Edits to a nanobody directed at large ribosomal subunit protein uL23

The target was large ribosomal subunit protein uL23 from the Patescibacteria group.

Target sequence: MNSVLKKPILTEKTMQLASRGVFTFEVDAQADKRRIAGSVAGMYKVSVREVRTVIMHGKSRRTGKRRSVIRKPDWKKAFVRLADGQTIDAFQIGQADEKK

Starting nanobody (both chains numbered sequentially): EVQLVESGGGTVQPGGSLRLSCEVSGTTVEFHRMGWDRQAPGKQRELVATILIFGRTNYADSVKGRFAISRDKDKNTVYLEMNNLKPEDTAVYYCDVSIGGSRSGGSVKSWGQGTQVTVSS

This is the structural model for those sequences.
């Protein structure tokens, strides 16, 4: 399906990674690295060198007692490295905020 | 393949309001810089408004305070609210999306067929 990419992840850390050619996305938990690479390449017209993924588990939060556990669903984060010299404009343009 | 379909244009009197819509297919509006351009007869196409992936907006000086760009990720749609319309706002309005990387020639801009806005006195 065409919904492999869920959303871009924009934080101070991921913007620093973007300056080094690594772009971070939330992706379909069932997507493998090949599908992720293909989706990014097709969406942004770029060449993908490497994809790393990690499953982000919804942490169980203890709110005093174990009965008060709040659990978020698991999700997959992907770190997508592009060919040298390529970038994704959506991460670069409009980053006019200079706060660190 | 990315397609953009504009709608909501029409004829209004000066001081009137219109809301333009842009339904996007082939991509997700959250992943790109989106915008609206317009072209009046005999004039070059000009940028009217942009919205970035984190929601920051920019406007041409001629429309600041009167126009507002927004998006709805659930409907994959971009909007332009136009208030206090003036005859000089008469133009064909185009929704645009900017896609692509740098160093290989920058981003590629795509836009739709446009929707006519006419402000008649």
């Amino acid at each position: 399906m065409n919904s492999v990419l869920k959303k871009p992840i924009l934080t101070e850390k991921t913007m620093q990674l973007a300056s080094r050619g690594v772009f971070t996305f939330e992706v379909d938990a069932q997507a493998d690295k090949r599908r992720i690479a293909g989706s990014v390449a097709g969406m942004y017209k770029v060449s993908v060198r490497e994809v790393r993924t990690v499953i982000m588990h919804g942490k169980s939060r203890r709110t005093g007692k174990r009965r008060s556990v709040i659990r978020k669903p698991d999700w997959k984060k992907a770190f997508v490295r592009l060919a040298d010299g390529q970038t994704i404009d959506a991460f670069q343009i409009g980053q006019a905020d200079e706060k660190k | 393949e990315v397609q953009l379909v504009e709608s909501g244009g029409g004829t209004v009197q000066p001081g009137g309001s219109l809301r333009l819509s842009c339904e996007v297919s082939g991509t997700t509006v959250e992943f790109h810089r989106m915008g609206w351009d317009r072209q009046a007869p005999g004039k070059q196409r000009e940028l009217v408004a942009t919205i970035l992936i984190f929601g920051r907006t920019n406007y041409a000086d001629s429309v600041k305070g009167r126009f507002a760009i927004s998006r709805d990720k659930d409907k994959n749609t971009v909007y332009l609210e136009m208030n206090n319309l003036k005859p000089e706002d008469t133009a064909v309005y185009y929704c645009d999306v900017s896609i692509g990387g740098s160093r290989s020639g920058g981003s590629v801009k795509s836009w739709g067929q446009g929707t006519q806005v006419t402000v008649s006195s």

All structures and binding outcomes here came from prediction, and none was measured.

Mutant 1. With binder arginine 56 changed to tyrosine in CDR2, predicted binding was comparable to that of the starting design. Neither sequence could be placed reliably on the target, so the exchange of a positive charge for an aromatic ring could not be read in terms of contacts. The starting design remained the baseline.

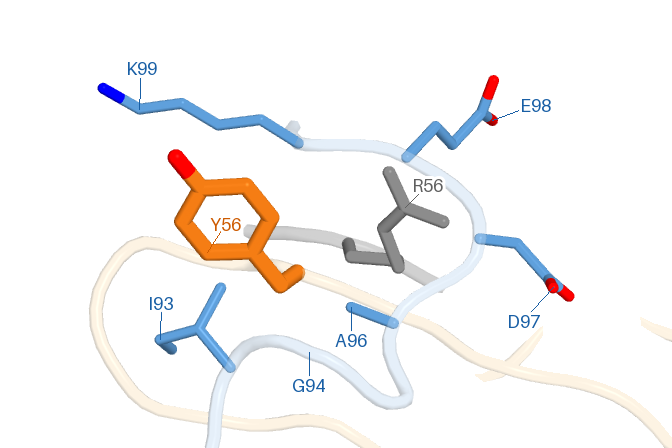
Arginine 56 to tyrosine near target Ile93 and Ala96, with the old side chain gray, the new one orange and target residues blue. In every panel, a dashed line is a polar contact in that particular model; the text follows the consensus of the predictions, so the two can differ.

Mutant 2. Changing binder phenylalanine 31 to valine, glycine 101 to phenylalanine and serine 107 to lysine weakened predicted binding. The edits removed a ring from CDR1 and added bulk and charge to CDR3. The binder still had no dependable placement, leaving the decline unexplained, and the edits were dropped.

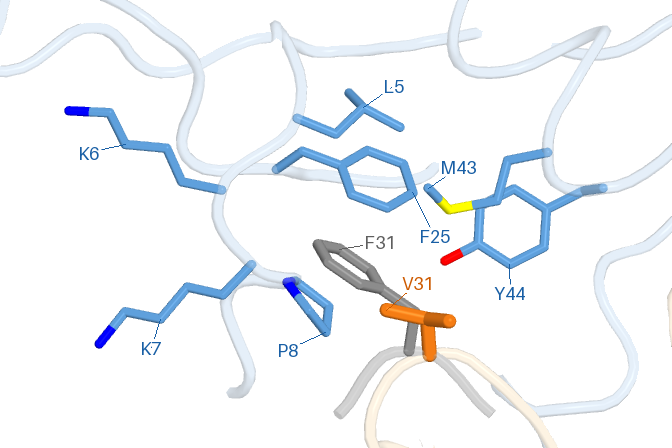
Phenylalanine 31 to valine, with target Leu5 to Pro8, Met43 and Tyr44.

Mutant 3. The prediction for binder arginine 33 to tryptophan, glycine 100 to phenylalanine, glycine 101 to lysine and serine 107 to glycine was, in a word, worse. CDR1 lost a charge, and two flexible CDR3 glycines acquired large side chains. With no reliable complex to inspect, no single edit could be blamed, and the baseline stood.

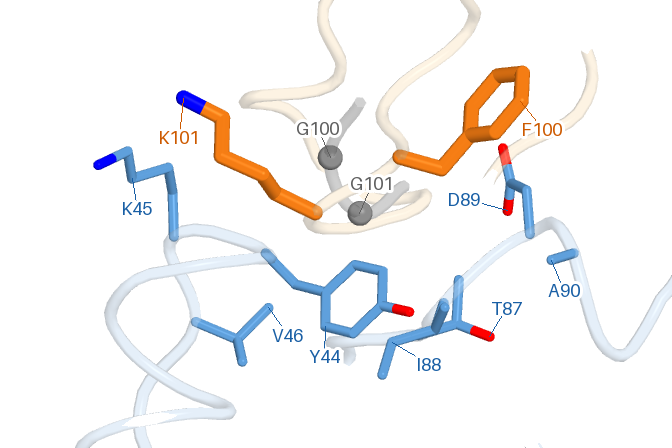
Glycine 100 to phenylalanine and glycine 101 to lysine, with target Tyr44 to Val46 and Thr87 to Ala90.

Mutant 4. In the model, binder serine 98 to phenylalanine appeared to leave the nanobody far better at binding. A well-defined complex emerged, with the new CDR3 ring lying against Asp89 in a target loop. Binder Arg33 formed a salt bridge with that aspartate, while binder Phe31 nestled among target Leu5 to Pro8 and Met43. The ring may have filled space beside Asp89 or steadied CDR3. This mutant became the baseline.

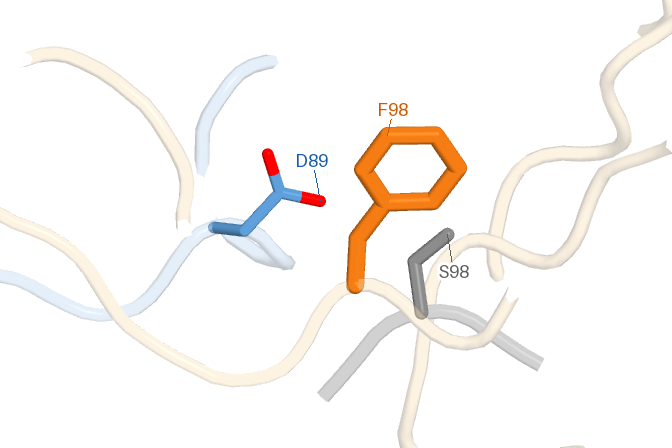
Serine 98 to phenylalanine, with target Asp89.

Mutant 5. Binder arginine 33 to lysine, serine 102 to histidine and serine 107 to threonine yielded a design predicted to grip the target far less firmly. In the baseline, target Asp89 had both the salt bridge from Arg33 and a hydrogen bond from Ser107, whereas Ser102 only grazed target Gly85 and Thr87. The mutant could not be docked reliably. Two conservative changes around Asp89 may have disturbed a precise fit, although neither was isolated. The edits were discarded.

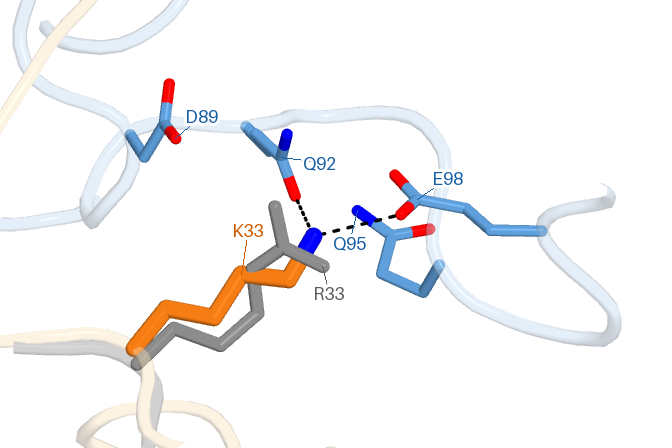
Arginine 33 to lysine, with target Asp89, Gln92 and Gln95.

Mutant 6. When binder arginine 33 alone was changed to serine, the baseline was predicted to be much the better binder, and it was retained. Serine lacks both the charge and the reach that had paired Arg33 with target Asp89, and the defined complex disappeared. This suggested that the arginine anchored the interface.

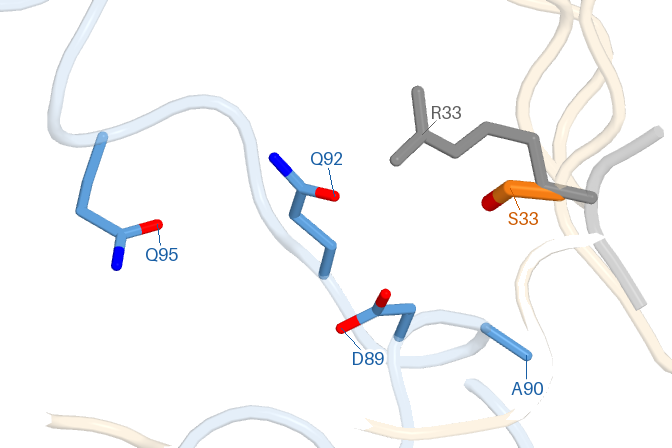
Arginine 33 to serine, with target Asp89, Ala90 and Gln92.

Mutant 7. With binder arginine 56 changed to tyrosine, now alongside Phe98, predicted binding was poorer. Arg56 had only brushed target Ile93, and the tyrosine found no stable partner. Backbone hydrogen bonds from binder Ile99 to target Asp89 and from binder Arg103 to target Gly85 also disappeared. The cost may thus have arisen indirectly, through a shift of CDR3. The edit was not kept.

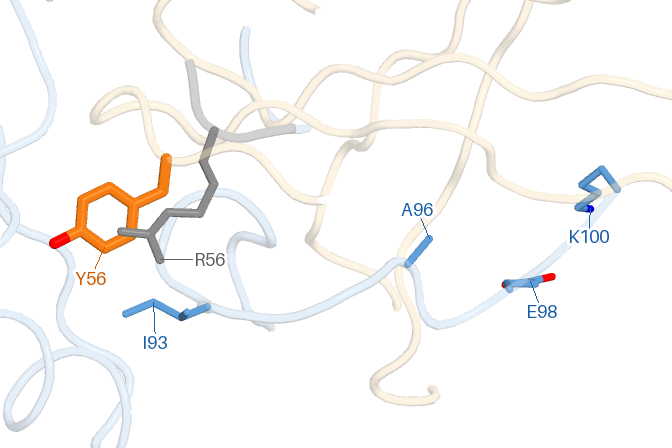
Arginine 56 to tyrosine, with target Ile93, Ala96 and Glu98.

Mutant 8. Changing binder phenylalanine 31 to glutamate, arginine 33 to tyrosine and serine 102 to histidine greatly weakened predicted binding. No dependable complex remained. Glutamate brought a charge to the position where Phe31 had met largely nonpolar groups, including target Leu5, Pro8 and Met43, and tyrosine could not form a salt bridge with target Asp89. Either change might have sufficed, and the baseline stood.

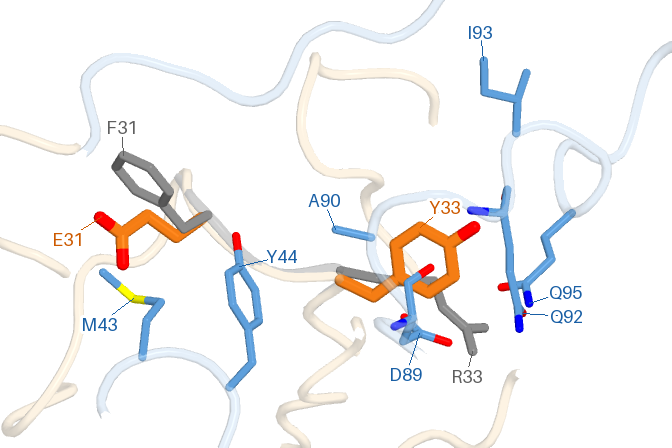
Phenylalanine 31 to glutamate and arginine 33 to tyrosine, overlaid on the baseline's pose, with target Met43, Tyr44 and Asp89.

Mutant 9. For binder threonine 28 to valine, arginine 56 to threonine and serine 107 to glycine, the computed verdict was much worse. The binder lost its defined position. Thr28 in CDR1 had made no lasting contact and Arg56 only a marginal one, but Ser107 had hydrogen-bonded to target Asp89. Removal of its hydroxyl was a plausible but unisolated cause. None of the edits was kept.

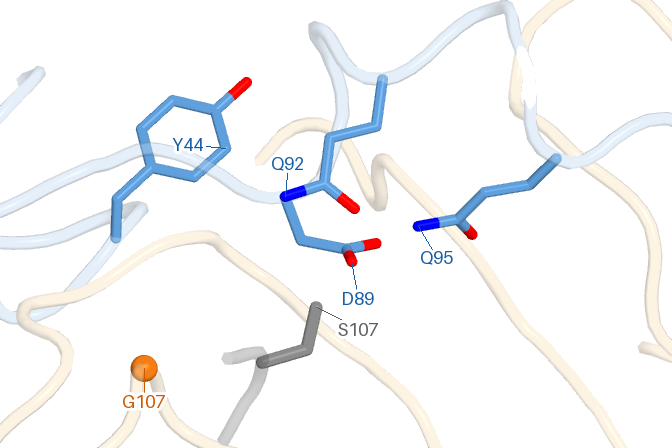
Serine 107 to glycine, overlaid on the baseline's pose, with target Tyr44, Asp89 and Gln92.

Mutant 10. In the model, binder arginine 33 to histidine appeared to leave the nanobody far worse at binding. As with serine, no reliable placement was found. Histidine is shorter than arginine and mostly uncharged at neutral pH, so it probably could not replace the salt bridge to target Asp89. Arg33 was retained.

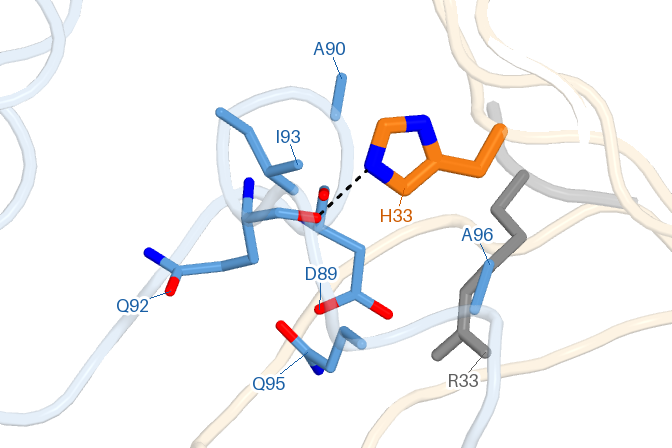
Arginine 33 to histidine, with target Asp89, Ala90 and Gln92.

Mutant 11. Binder phenylalanine 54 to valine, serine 102 to tyrosine, arginine 103 to lysine and valine 108 to glutamate yielded a design predicted to grip the target more firmly. Val54 in CDR2 preserved the hydrophobic contact with target Leu10, and Tyr102 rested against target Gln86, where serine had only skimmed neighboring residues. Lys103 gave up the arginine's hydrogen bonds to the backbone of target Ala18 and Ser19, but kept the backbone bond to target Gly85 and lay against that residue. Glu108, like valine, had no stable partner. A closer fit along the Gly85 to Gln86 loop may have helped, though credit could not be divided. All four edits entered the baseline.

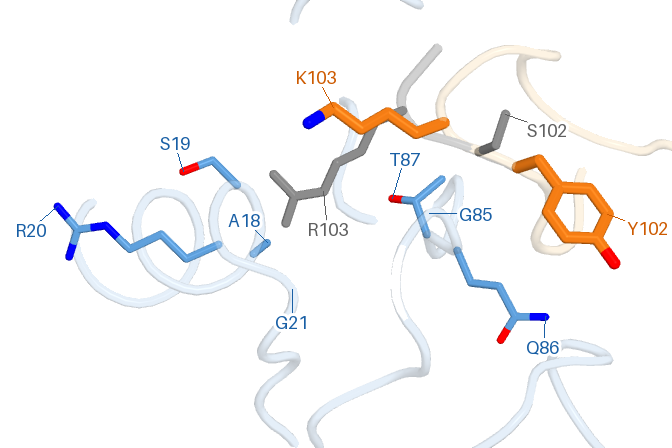
Arginine 103 to lysine and serine 102 to tyrosine, with target Ala18, Ser19, Gly85 and Gln86.

Mutant 12. When binder arginine 33 was changed to asparagine, the baseline was predicted to remain by far the better binder. Asn33 hydrogen-bonded to the backbone of target Asp89, but the salt bridge was gone, as were the bonds from binder Ile99 to Asp89 and from binder Ser107 to target Gln92. A new bond from binder Arg56 to the target Ile93 backbone did not compensate. A neutral amide seemed a poor substitute for the charge, and the edit was dropped.

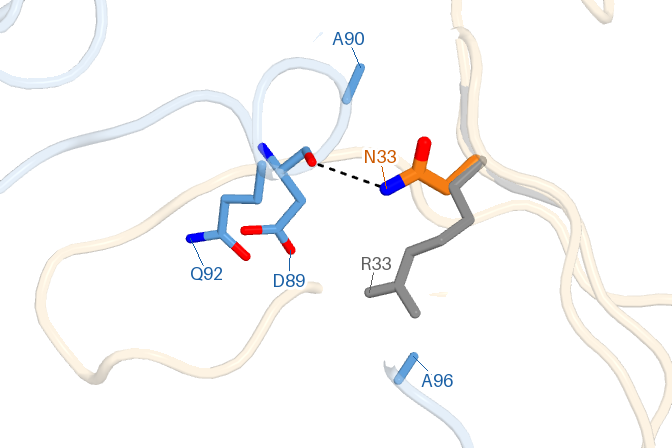
Arginine 33 to asparagine, with target Asp89, Ala90 and Gln92.

Mutant 13. With binder histidine 32 changed to tryptophan, arginine 33 to asparagine and glycine 101 to lysine, predicted binding was far poorer. Trp32 met target Met43 and Tyr44 as histidine had, and Lys101 kept the backbone bond to target Thr87. Asn33 bonded to both the side chain and backbone of target Asp89, again without a salt bridge. Binder Val54 reached target Ile93, but binder Phe31 lost its packing against target Tyr44, and Ser107 loosened from target Asp89 and Gln92. Asn33 had been costly alone and probably contributed here. The baseline stood.

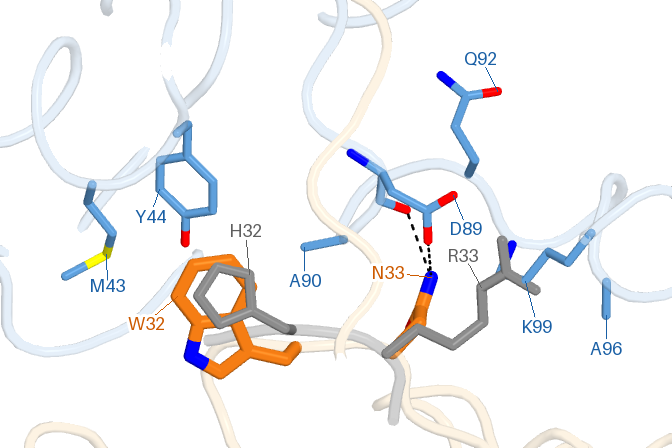
Arginine 33 to asparagine and histidine 32 to tryptophan, with target Met43, Tyr44 and Asp89.

Mutant 14. Changing binder phenylalanine 31 to tyrosine, glycine 100 to serine and tyrosine 102 to leucine sharply weakened predicted binding. Tyr31 hydrogen-bonded to the backbone of target Leu5 and Lys6 but no longer packed against Leu5 or Tyr44. Ser100, like glycine, made only glancing contacts. Leu102 lost the contact with target Gln86, and binder Ser107 eased away from target Asp89. The new polar bonds apparently did not repay the lost packing, and the edits were discarded.

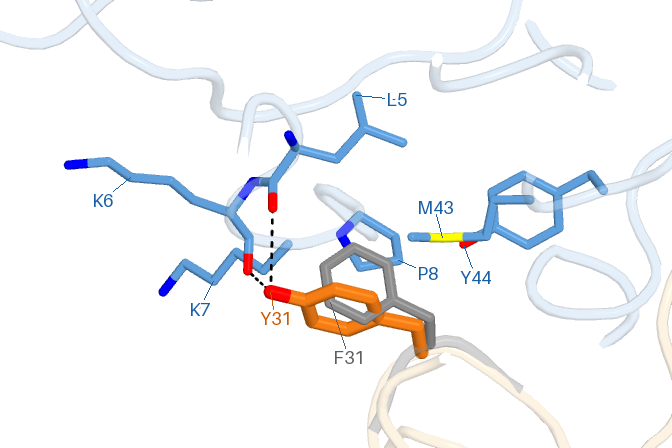
Phenylalanine 31 to tyrosine, with target Leu5 to Pro8, Met43 and Tyr44.

Mutant 15. The prediction for binder histidine 32 to tryptophan alone was, in short, much worse. The larger ring touched the same helical target residues, Met43 and Tyr44, while neighboring binder Phe31 lost its packing against Tyr44. Tryptophan may have crowded this site in the existing arrangement, but so small a change in contacts did not explain the size of the decline. The baseline kept His32.

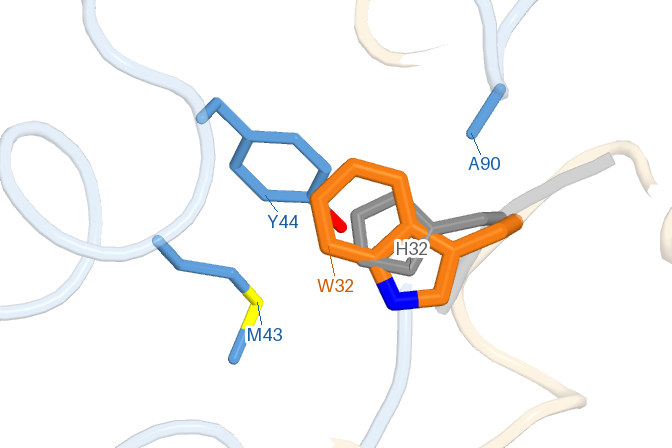
Histidine 32 to tryptophan, with target Met43, Tyr44 and Ala90.

Mutant 16. In the model, binder phenylalanine 31 to isoleucine appeared to leave the nanobody far worse at binding. Phe31 had spanned target Leu5 to Pro8, Met43 and Tyr44, with its backbone hydrogen-bonded to Tyr44. With isoleucine, the complex became uncertain. Hydrophobicity alone seemed insufficient, the site probably requiring the reach and flat shape of the ring. Phe31 was retained.

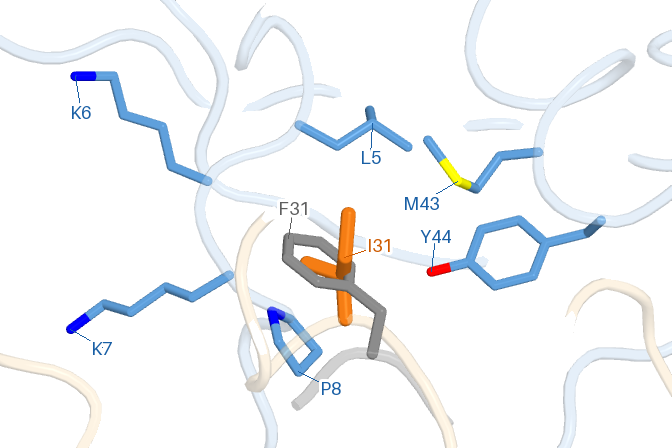
Phenylalanine 31 to isoleucine, with target Leu5 to Pro8, Met43 and Tyr44.

Mutant 17. Binder histidine 32 to tryptophan, glycine 101 to lysine and tyrosine 102 to threonine yielded a design predicted to hold the target more firmly. Lys101 lay along target Gln86 and Thr87 and extended the hydrogen bonding to Thr87. Position 102 moved from target Gln86 to Lys45, the backbone bond of binder Lys103 switched from target Gly85 to Lys45, and binder Glu108 gained a salt bridge with Lys45. Binder Ser107 lost its hydrogen bond to target Asp89. Trp32 still met target Met43 and Tyr44, and Phe31 again lost its packing against Tyr44, so that loss alone could not account for mutant 15. The rearrangement of CDR3 around Lys45 probably accommodated or outweighed the tryptophan. All three edits entered the baseline.

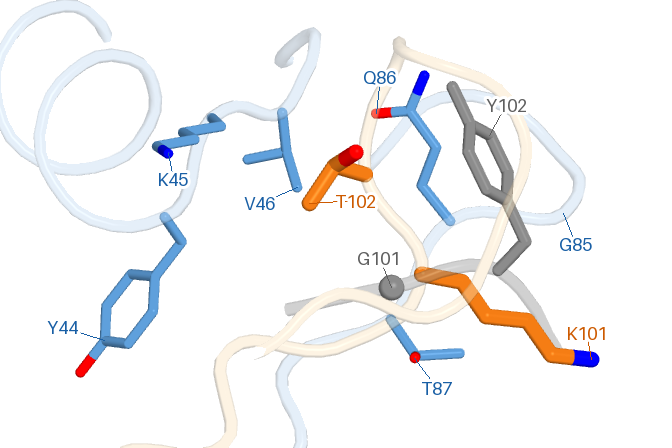
Glycine 101 to lysine and tyrosine 102 to threonine, with target Lys45, Gln86 and Thr87.

Mutant 18. When binder arginine 33 was changed to tyrosine, glycine 100 to leucine and glutamate 108 to aspartate, the baseline was predicted to be much the better binder. The mutant had no reliable placement. Tyrosine removed the charge facing target Asp89, aspartate shortened the partner of target Lys45, and leucine added bulk where glycine had skimmed target Thr87 and Asp89. Earlier results pointed to the loss of Arg33 as a likely contributor. The edits were dropped.

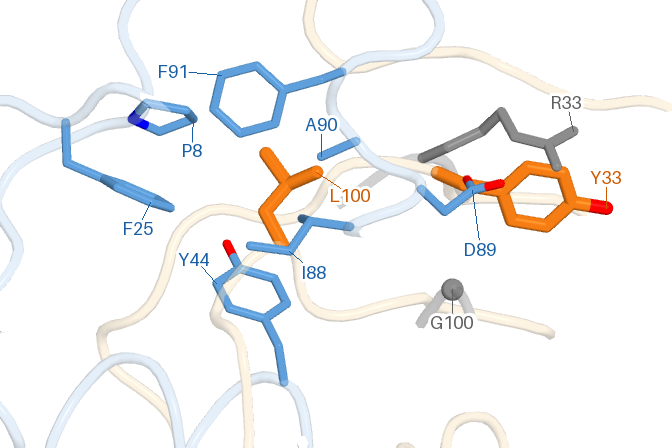
Arginine 33 to tyrosine and glycine 100 to leucine, overlaid on the baseline's pose, with target Tyr44, Ile88 and Asp89.

Mutant 19. With binder glutamate 30 changed to leucine, phenylalanine 31 to leucine, isoleucine 99 to tyrosine and glycine 100 to serine, predicted binding was far poorer. The defined complex was lost. Glu30 and Gly100 had touched the target only lightly, whereas Ile99 had fitted against target Tyr44 and Lys45 and bonded to the Asp89 backbone. Removing the Phe31 ring, as in mutant 16, or enlarging residue 99 could have been responsible. The baseline stood.

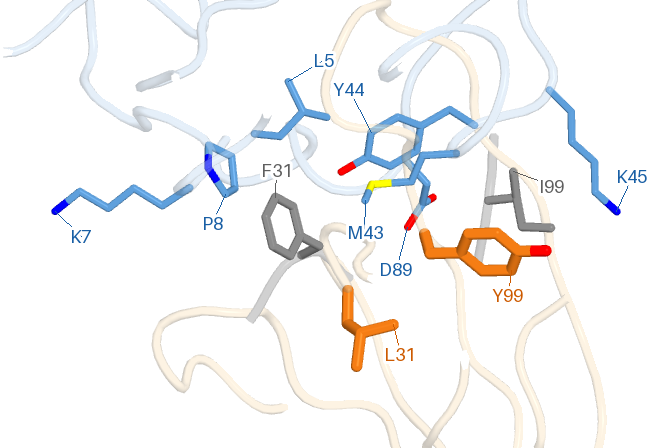
Phenylalanine 31 to leucine and isoleucine 99 to tyrosine, overlaid on the baseline's pose, with target Pro8, Met43, Tyr44 and Lys45.

Mutant 17 was the best design overall, with a confidently modelled interface and far better predicted binding than the start. It carried Trp32, Val54, Phe98, Lys101, Thr102, Lys103 and Glu108.

Final nanobody: EVQLVESGGGTVQPGGSLRLSCEVSGTTVEFWRMGWDRQAPGKQRELVATILIVGRTNYADSVKGRFAISRDKDKNTVYLEMNNLKPEDTAVYYCDVFIGKTKSGGSEKSWGQGTQVTVSS

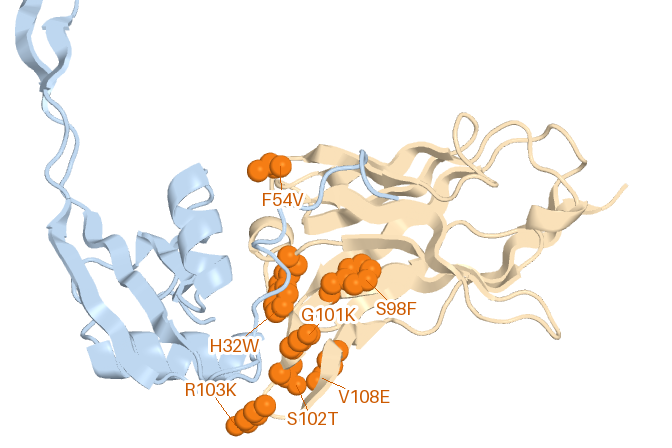
The whole final complex, with the target pale blue, the binder pale orange and side chains that differ from the start as orange spheres.

The predictions favored a binder built around target Asp89, with arginine at binder position 33 for the salt bridge, phenylalanine at 98 alongside it and the Ile99 backbone bonded to it. They also favored phenylalanine at binder position 31, against target Leu5 to Pro8 and Met43. These were the best-supported side-chain requirements, since positions 31, 33 and 98 were each tested alone.

Support for the remaining features came mainly from combined edits and modelled contacts. The favored CDR3 ran along target Gln86 and Thr87 through Lys101, and surrounded target Lys45 with Ile99, Thr102, Lys103 and an acidic Glu108. In CDR2, hydrophobic Ile53 covered target Leu10 and Ala90, and Arg56 bonded to the target Ile93 backbone.

The predictions argued against replacing binder Arg33 or Phe31, against tyrosine at 56, and against tryptophan at 32 without the accompanying Lys101 and Thr102. Every mutant that added a side chain at binder Gly100 also fared worse, although that change was never isolated.